Design review of an antibody Fv against a Methanomicrobiales zinc-finger protein

The binder covered one face of a helix, the loop after it and some neighbouring strands on its target, a transcription factor zinc-finger domain-containing protein from Methanomicrobiales. Every structure and outcome here was a model's prediction, and none was checked by experiment.

Target sequence, possibly a single domain: MNGVNSCPRCSGHAVFKIEPSGRSHKSGYFQCPNCGLKLGEVVATNAVPDSAIQEYAAISWDRKAQRWRPEDE

Starting Fv: VH: QVQLVESGPEMRKPGESLKISCKTSGYTYPDDYFAWVRQLPGKGLQWMGIIYVGNGDTRYHPSVQGHVTMSTDSSLTTAYLQWSSLKASDTGIYYCARNEDGGFDLSEFISWGQGTLVTVSS VL: DIQLTQSPDSLAVSLGERATINCKSSQSLKSPNTKFSYLAWYQHKSGQPPKLLFFWTALQASGVSDRFSGSGSGTDFTLTIDNLQAEDVALYYCQHNLNPEWNFGQGTKLEIK

Predicted complex (target, then binder):
Amino acid sequence: MNGVNSCPRCSGHAVFKIEPSGRSHKSGYFQCPNCGLKLGEVVATNAVPDSAIQEYAAISWDRKAQRWRPEDE
Amino acid sequence: QVQLVESGPEMRKPGESLKISCKTSGYTYPDDYFAWVRQLPGKGLQWMGIIYVGNGDTRYHPSVQGHVTMSTDSSLTTAYLQWSSLKASDTGIYYCARNEDGGFDLSEFISWGQGTLVTVSS
Amino acid sequence: DIQLTQSPDSLAVSLGERATINCKSSQSLKSPNTKFSYLAWYQHKSGQPPKLLFFWTALQASGVSDRFSGSGSGTDFTLTIDNLQAEDVALYYCQHNLNPEWNFGQGTKLEIK
Repeated sequence: MNGVNSCPRCSGHAVFKIEPSGRSHKSGYFQCPNCGLKLGEVVATNAVPDSAIQEYAAISWDRKAQRWRPEDE
Repeated sequence: QVQLVESGPEMRKPGESLKISCKTSGYTYPDDYFAWVRQLPGKGLQWMGIIYVGNGDTRYHPSVQGHVTMSTDSSLTTAYLQWSSLKASDTGIYYCARNEDGGFDLSEFISWGQGTLVTVSS
Repeated sequence: DIQLTQSPDSLAVSLGERATINCKSSQSLKSPNTKFSYLAWYQHKSGQPPKLLFFWTALQASGVSDRFSGSGSGTDFTLTIDNLQAEDVALYYCQHNLNPEWNFGQGTKLEIK
């Protein structure tokens, strides 16, 4: 939400999510709550701050959203 | 998934020209780039340079500046690495690499070709 | 010109143990605008192209085992491989792209003891 482009599929506002990825890692990404589109997923060890993961995931969402095409599904 | 397929192995004599290729299977965007990385016998990986797809801008490592030329085709799906005059010291394996899917950090070489063996001997 | 020096040049580690590879930069790789350092790690197995393991020091590339981790900041960086497996035998390189050059470290050969 903070600085990310609108969802390219439905114009909704994506929100950052973070979840465990095994015992020692975590996954961060943005997901549109309206249509479910998920972009910008990155994995890091648990020692990486969530805010750092969010910073990268936001940049990744914006770039992937700009290039998104229906045929990419 | 972008896939990169390089041209086959080459054998040449010193002084001969050579152009090798790296073809992508995917769509290319103006801010995409191709990189060339080589491994000479007994040496580690060496970054040779990059070419930006949209405008053709190149940056060369100083050790190859003036010795090689990087280019792309008009459809922007094939990158080339070219010598006008090969040296025996050019013998090695040449990899192409490409950023993928909006990468903004040049260290993110996610897609790689299989490598082209270039042998230059008299 | 920013130089990367890896240590050790080679190491042998028993299966199931931890391997640690260090990379030192002659200048700071910290981003002026983020808390990240611009340092990547690659794995290069004989007969295969290089494979990206980590970028921005600690962000994991797709398809990389959770046994691997990247850490460090500024000038000192570490690649760690826990529970070493036979398939981890390879050369490992750190790499930066901070202007003006994109240099690889000299490489570290990892073998099974």

Residues are numbered sequentially along each chain, not by an antibody scheme. At the start, the heavy chain lay mainly against the target's basic Arg63, Lys64, Arg67 and Arg69. The light chain covered the target's Ala52, Glu55, Tyr56 and Ile59 on the helix, and His25, Val42 and Val43 on the strands. Each mutant was made from, and compared with, the incumbent, the best design up to that point.

Mutant 1. Valine in place of light Leu59 made the binder stick less tightly in the prediction. The CDR-L2 leucine had rested against the target's Val42 and Tyr56. Valine is shorter and may have failed to reach them, though the mutant had no reliable pose to confirm this. Leucine stayed.

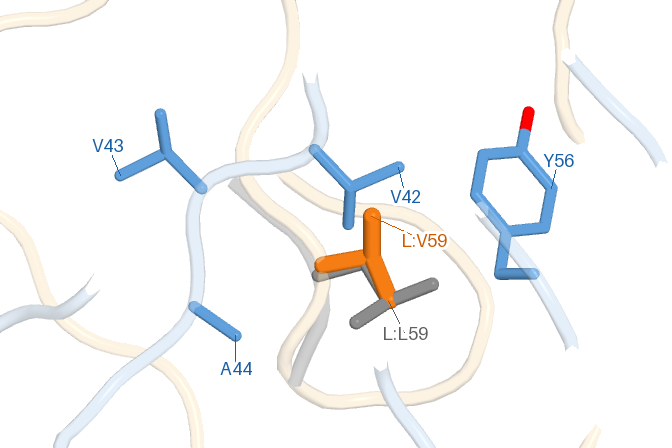
Valine in place of light Leu59 near the target's Val42 and Tyr56, with the old side chain gray, the new one orange and target residues blue. Throughout, dashed lines are the polar contacts of just the one model drawn; only those that persist from model to model count as bonds in the text.

Mutant 2. With serine in place of light Thr34 and asparagine in place of light Phe36, the predicted advantage went to the mutant. Thr34 had only leaned on the target's Glu55, whereas serine hydrogen-bonded to it, and asparagine kept the phenylalanine's contact with the target's Ala52. Small polar groups in CDR-L1 plausibly suited the nearby carboxylate, but neither substitution was tried alone. This became the incumbent.

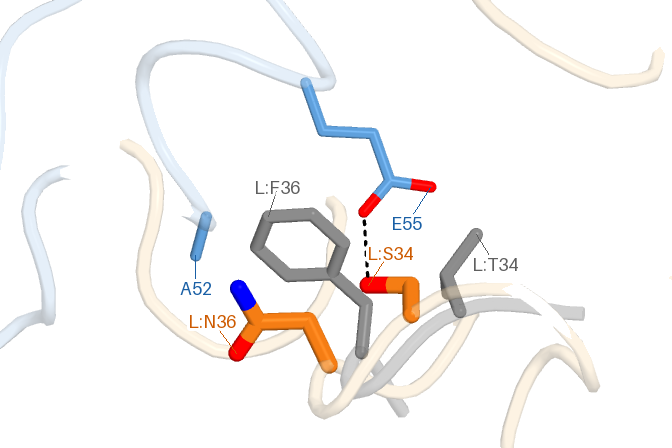
Serine in place of light Thr34 and asparagine in place of light Phe36, with the target's Ala52 and Glu55.

Mutant 3. When phenylalanine was introduced in place of heavy Tyr27, the modelled complex was about as tight as before. Either CDR-H1 ring only grazed the target's Arg69, so the hydroxyl seemed to contribute little. A backbone hydrogen bond from heavy Gly102 to the target's Arg63 appeared without evident benefit, and the incumbent stood.

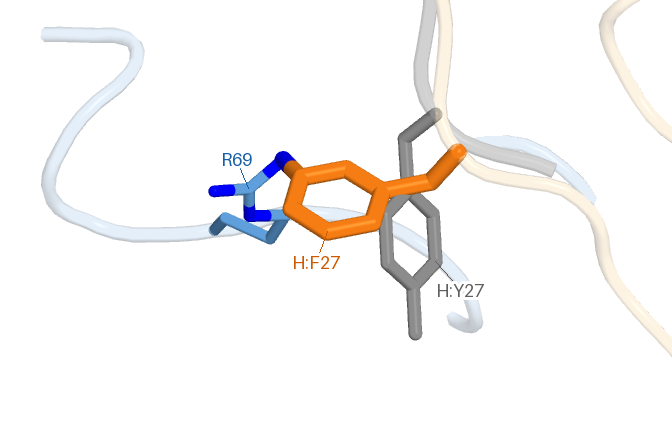
Phenylalanine in place of heavy Tyr27, beside the target's Arg69.

Mutant 4. Tyrosine in place of heavy Asp31 was predicted to loosen the binder's hold greatly. The CDR-H1 aspartate had formed salt bridges with the target's Arg63 and Arg67, and the mutant could not be placed with confidence. Exchanging a compact negative charge for a bulky neutral ring probably forfeited that pairing. Aspartate was retained.

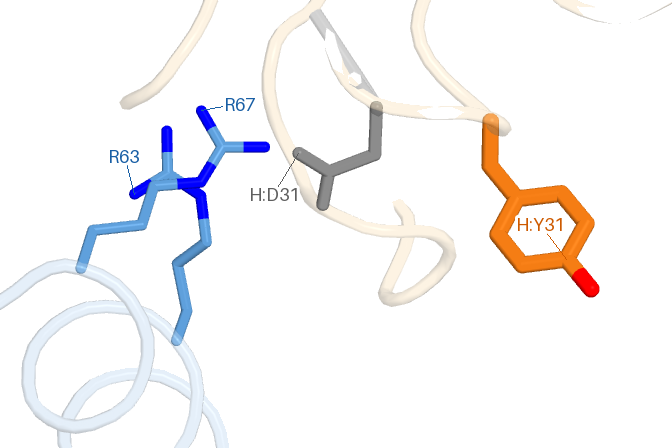
Tyrosine in place of heavy Asp31, with the target's Arg63 and Arg67.

Mutant 5. Glutamate in place of heavy Asp32, with histidine in place of light Phe55, left the incumbent far ahead in predicted binding. Asp32 had paired with the target's Arg67, and the framework residue Phe55 had lain against the target's Val42 and Tyr56. No dependable pose emerged. Either the longer acid or the more polar ring could have been responsible, and both were dropped.

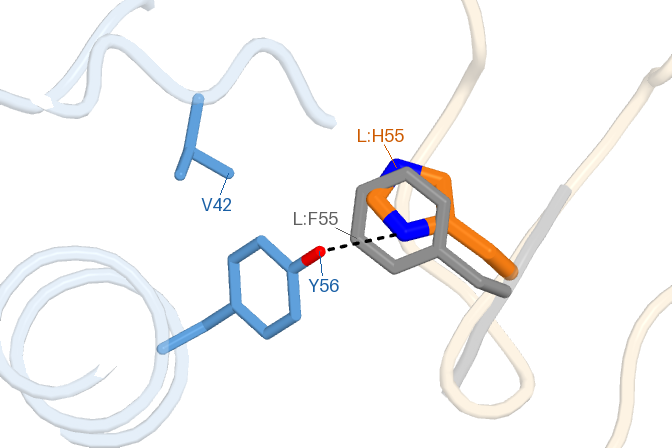
Histidine in place of light Phe55, with the target's Val42 and Tyr56.

Mutant 6. When threonine went in place of light Ala58 and isoleucine in place of light Leu59, the computed complex was much weaker. Ala58 had sat at the margin of the target's Val43, Ala44 and Val48, next to the leucine's contact with Val42 and Tyr56. Both new side chains branch close to the backbone and may have fitted poorly, but the pose was uncertain and their effects were inseparable. Neither was kept.

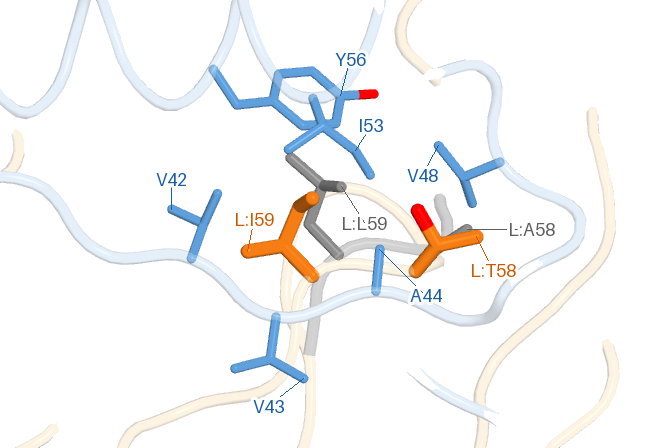
Threonine in place of light Ala58 and isoleucine in place of light Leu59, near the target's Val42, Val43, Ala44, Val48 and Tyr56.

Mutant 7. Proline in place of heavy Asp101 and leucine in place of heavy Gly102 made the modelled binder stick far less tightly. In the incumbent, both CDR-H3 residues had only brushed the target's Arg63 and Arg67, with Asp101 also near Lys64, so lost contacts explained little. The pair removed a negative charge and restricted the backbone, perhaps reshaping the loop. The mutant lacked a trustworthy pose and was discarded.

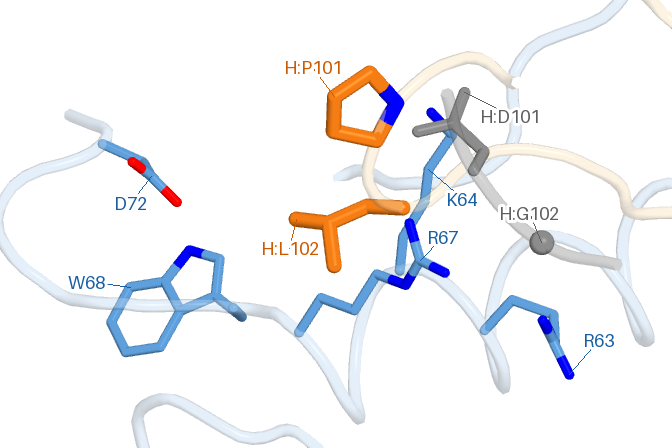
Proline in place of heavy Asp101 and leucine in place of heavy Gly102, laid onto the incumbent's pose near the target's Arg63, Lys64 and Arg67.

Mutant 8. Against tyrosine in place of heavy Gly103 and glutamate in place of light Phe55, the incumbent held a large predicted advantage. Gly103 had scarcely reached the target's Arg63, while Phe55 had covered the target's Val42 and Tyr56. Added bulk in CDR-H3 or a charge on that hydrophobic patch might explain the result, but the placement was too doubtful to say. The incumbent remained.

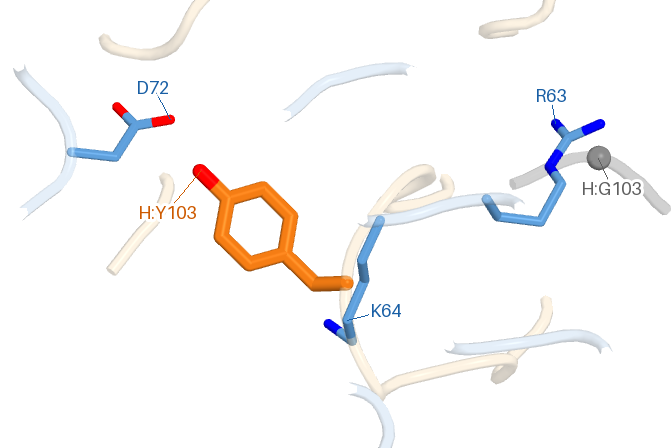
Tyrosine in place of heavy Gly103, laid onto the incumbent's pose near the target's Arg63, Lys64 and Asp72.

Mutant 9. When glutamate alone was put in place of light Phe55, the predicted complex was much weaker. It too had no reliable pose, so this substitution could have accounted for the previous result by itself. A carboxylate is costly to bury, and was presumably a poor replacement for a ring against the target's Val42 and Tyr56. Phenylalanine stayed.

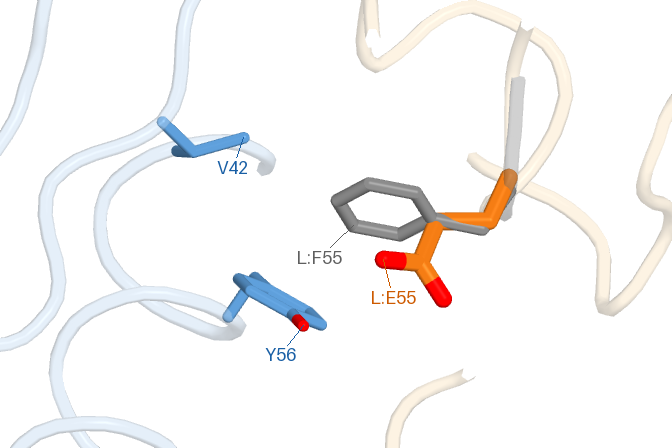
Glutamate in place of light Phe55, laid onto the incumbent's pose beside the target's Val42 and Tyr56.

Mutant 10. Tyrosine in place of heavy Gly103, with leucine in place of light Phe55, was expected to make the binder cling far less tightly. Leucine preserved hydrophobic character opposite the target's Val42 and Tyr56, yet no convincing arrangement was found. The patch may have needed the phenyl ring's shape, or the tyrosine may have crowded CDR-H3 near the target's Arg63. Both were set aside.

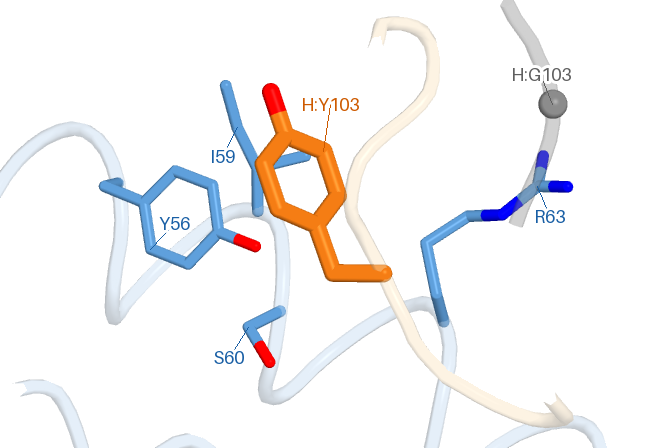
Tyrosine in place of heavy Gly103, laid onto the incumbent's pose near the target's Tyr56, Ile59, Ser60 and Arg63.

Mutant 11. Lysine in place of light Gln60 ceded the predicted advantage to the incumbent. The backbone hydrogen bond between this CDR-L2 position and the target's Val43 survived, and lysine lay against that valine, but the hydrogen bond to the target's His25 disappeared. The neutral amide, able to donate or accept, was probably the better partner for histidine. Glutamine was kept.

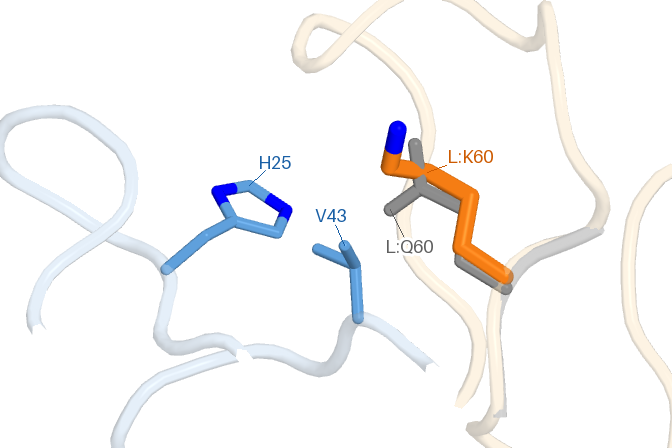
Lysine in place of light Gln60, with the target's His25 and Val43.

Mutant 12. When methionine was introduced in place of light Phe55 and tyrosine in place of light Leu59, the modelled complex was far weaker. Both original residues had pressed on the target's Val42 and Tyr56, and the mutant's position could not be established. The result suggested that this patch required a particular shape as well as hydrophobic bulk. The incumbent was unchanged.

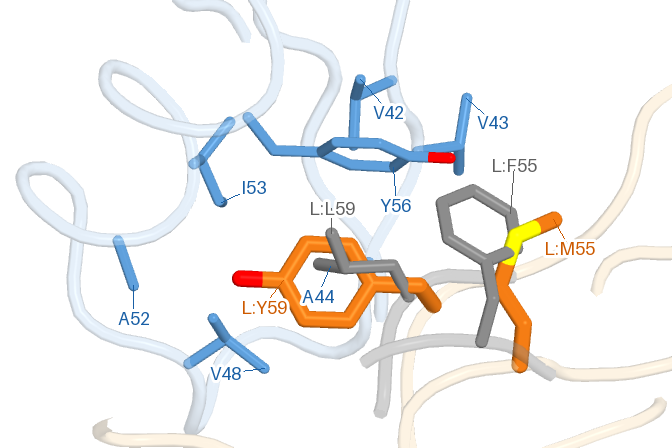
Methionine in place of light Phe55 and tyrosine in place of light Leu59, near the target's Val42, Ile53 and Tyr56.

Mutant 13. Phenylalanine in place of heavy Tyr29 and leucine in place of heavy Gly102 made the binder stick more tightly in the model. Phe29 still lay along the target's Arg67 but gave up the tyrosine's hydrogen bond to its backbone. Leu102 made a backbone hydrogen bond to the target's Arg63, which the glycine had only skimmed. A similar bond had brought no gain in mutant 3, so the side chains may have mattered more, though neither was isolated. Leucine's acceptance here pointed to proline as the likelier problem in mutant 7. This became the incumbent.

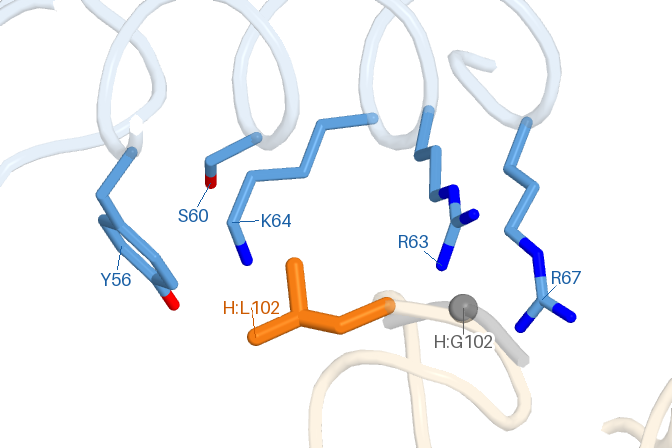
Leucine in place of heavy Gly102, with the target's Tyr56, Ser60, Arg63, Lys64 and Arg67.

Mutant 14. With leucine in place of light Ala58, predicted binding strongly favored the incumbent. Leucine reached the target's Val48, and heavy Asp101 gained contact with the target's Arg63. However, light Asn36 lost its contact with the target's Ala52 and a hydrogen bond to Glu55, and light Phe55 left the target's Val42. The larger side chain seemed to have levered the light chain out of position. Alanine stayed.

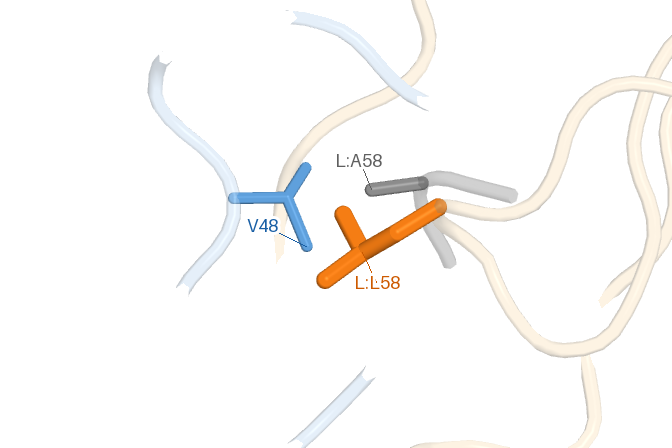
Leucine in place of light Ala58, beside the target's Val48.

Mutant 15. When tyrosine was introduced in place of light Lys35, the computed complex was tighter. The backbone hydrogen bond to the target's Glu55 persisted, and the tyrosine also settled against the target's Ser51 and Ala52. A broad ring plausibly covered these small helix residues better than a flexible lysine could. The substitution was kept.

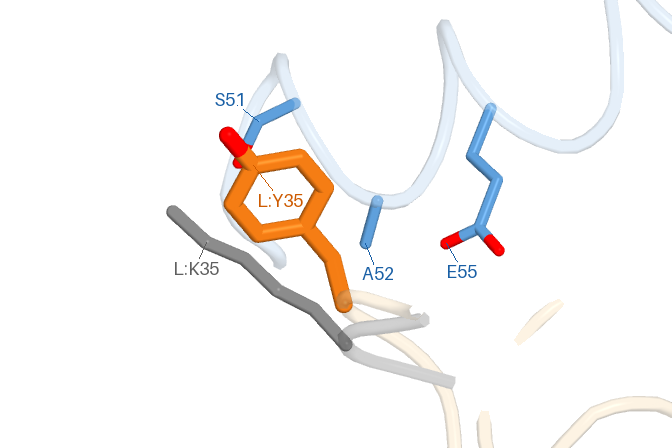
Tyrosine in place of light Lys35, with the target's Ser51, Ala52 and Glu55.

Mutant 15 was the best design overall, carrying heavy Phe29 and Leu102 with light Ser34, Tyr35 and Asn36. It was predicted to bind far better than the starting Fv, with a confidently modelled interface. In that model, heavy Leu102 rested on the target's Tyr56, Ile59 and Ser60, while heavy Asp101 hydrogen-bonded to Tyr56 and formed a salt bridge with Lys64.

Final Fv: VH: QVQLVESGPEMRKPGESLKISCKTSGYTFPDDYFAWVRQLPGKGLQWMGIIYVGNGDTRYHPSVQGHVTMSTDSSLTTAYLQWSSLKASDTGIYYCARNEDLGFDLSEFISWGQGTLVTVSS VL: DIQLTQSPDSLAVSLGERATINCKSSQSLKSPNSYNSYLAWYQHKSGQPPKLLFFWTALQASGVSDRFSGSGSGTDFTLTIDNLQAEDVALYYCQHNLNPEWNFGQGTKLEIK

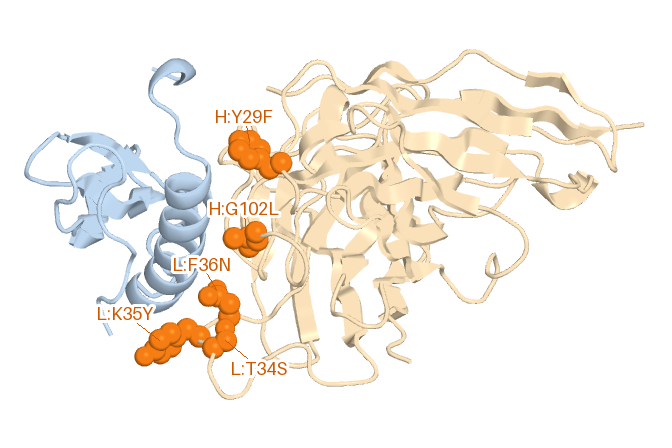
The whole final complex, with the target pale blue, the binder pale orange and side chains that differ from the start as orange spheres.

For this target, the predictions favored acids facing Arg63, Lys64 and Arg67, supplied by heavy Asp31, Asp32 and Asp101, with the clearest evidence for Asp31. They favored closely fitted hydrophobic side chains over the target's Val42, Tyr56 and Ile59: light Phe55 and Leu59, joined by light Trp56, which was never varied, and heavy Leu102. Around the target's Ser51, Ala52 and Glu55, they preferred small hydrogen-bonding residues at light 34 and 36 flanking a tyrosine at 35, and opposite the target's His25 they preferred glutamine at light 60. They argued against charge at light 55, bulk at light 58, a shorter side chain at light 59 and replacing the acid at heavy 31 with a ring. Proline at heavy 101 and tyrosine at heavy 103 also looked unfavorable, though each was seen only in combination.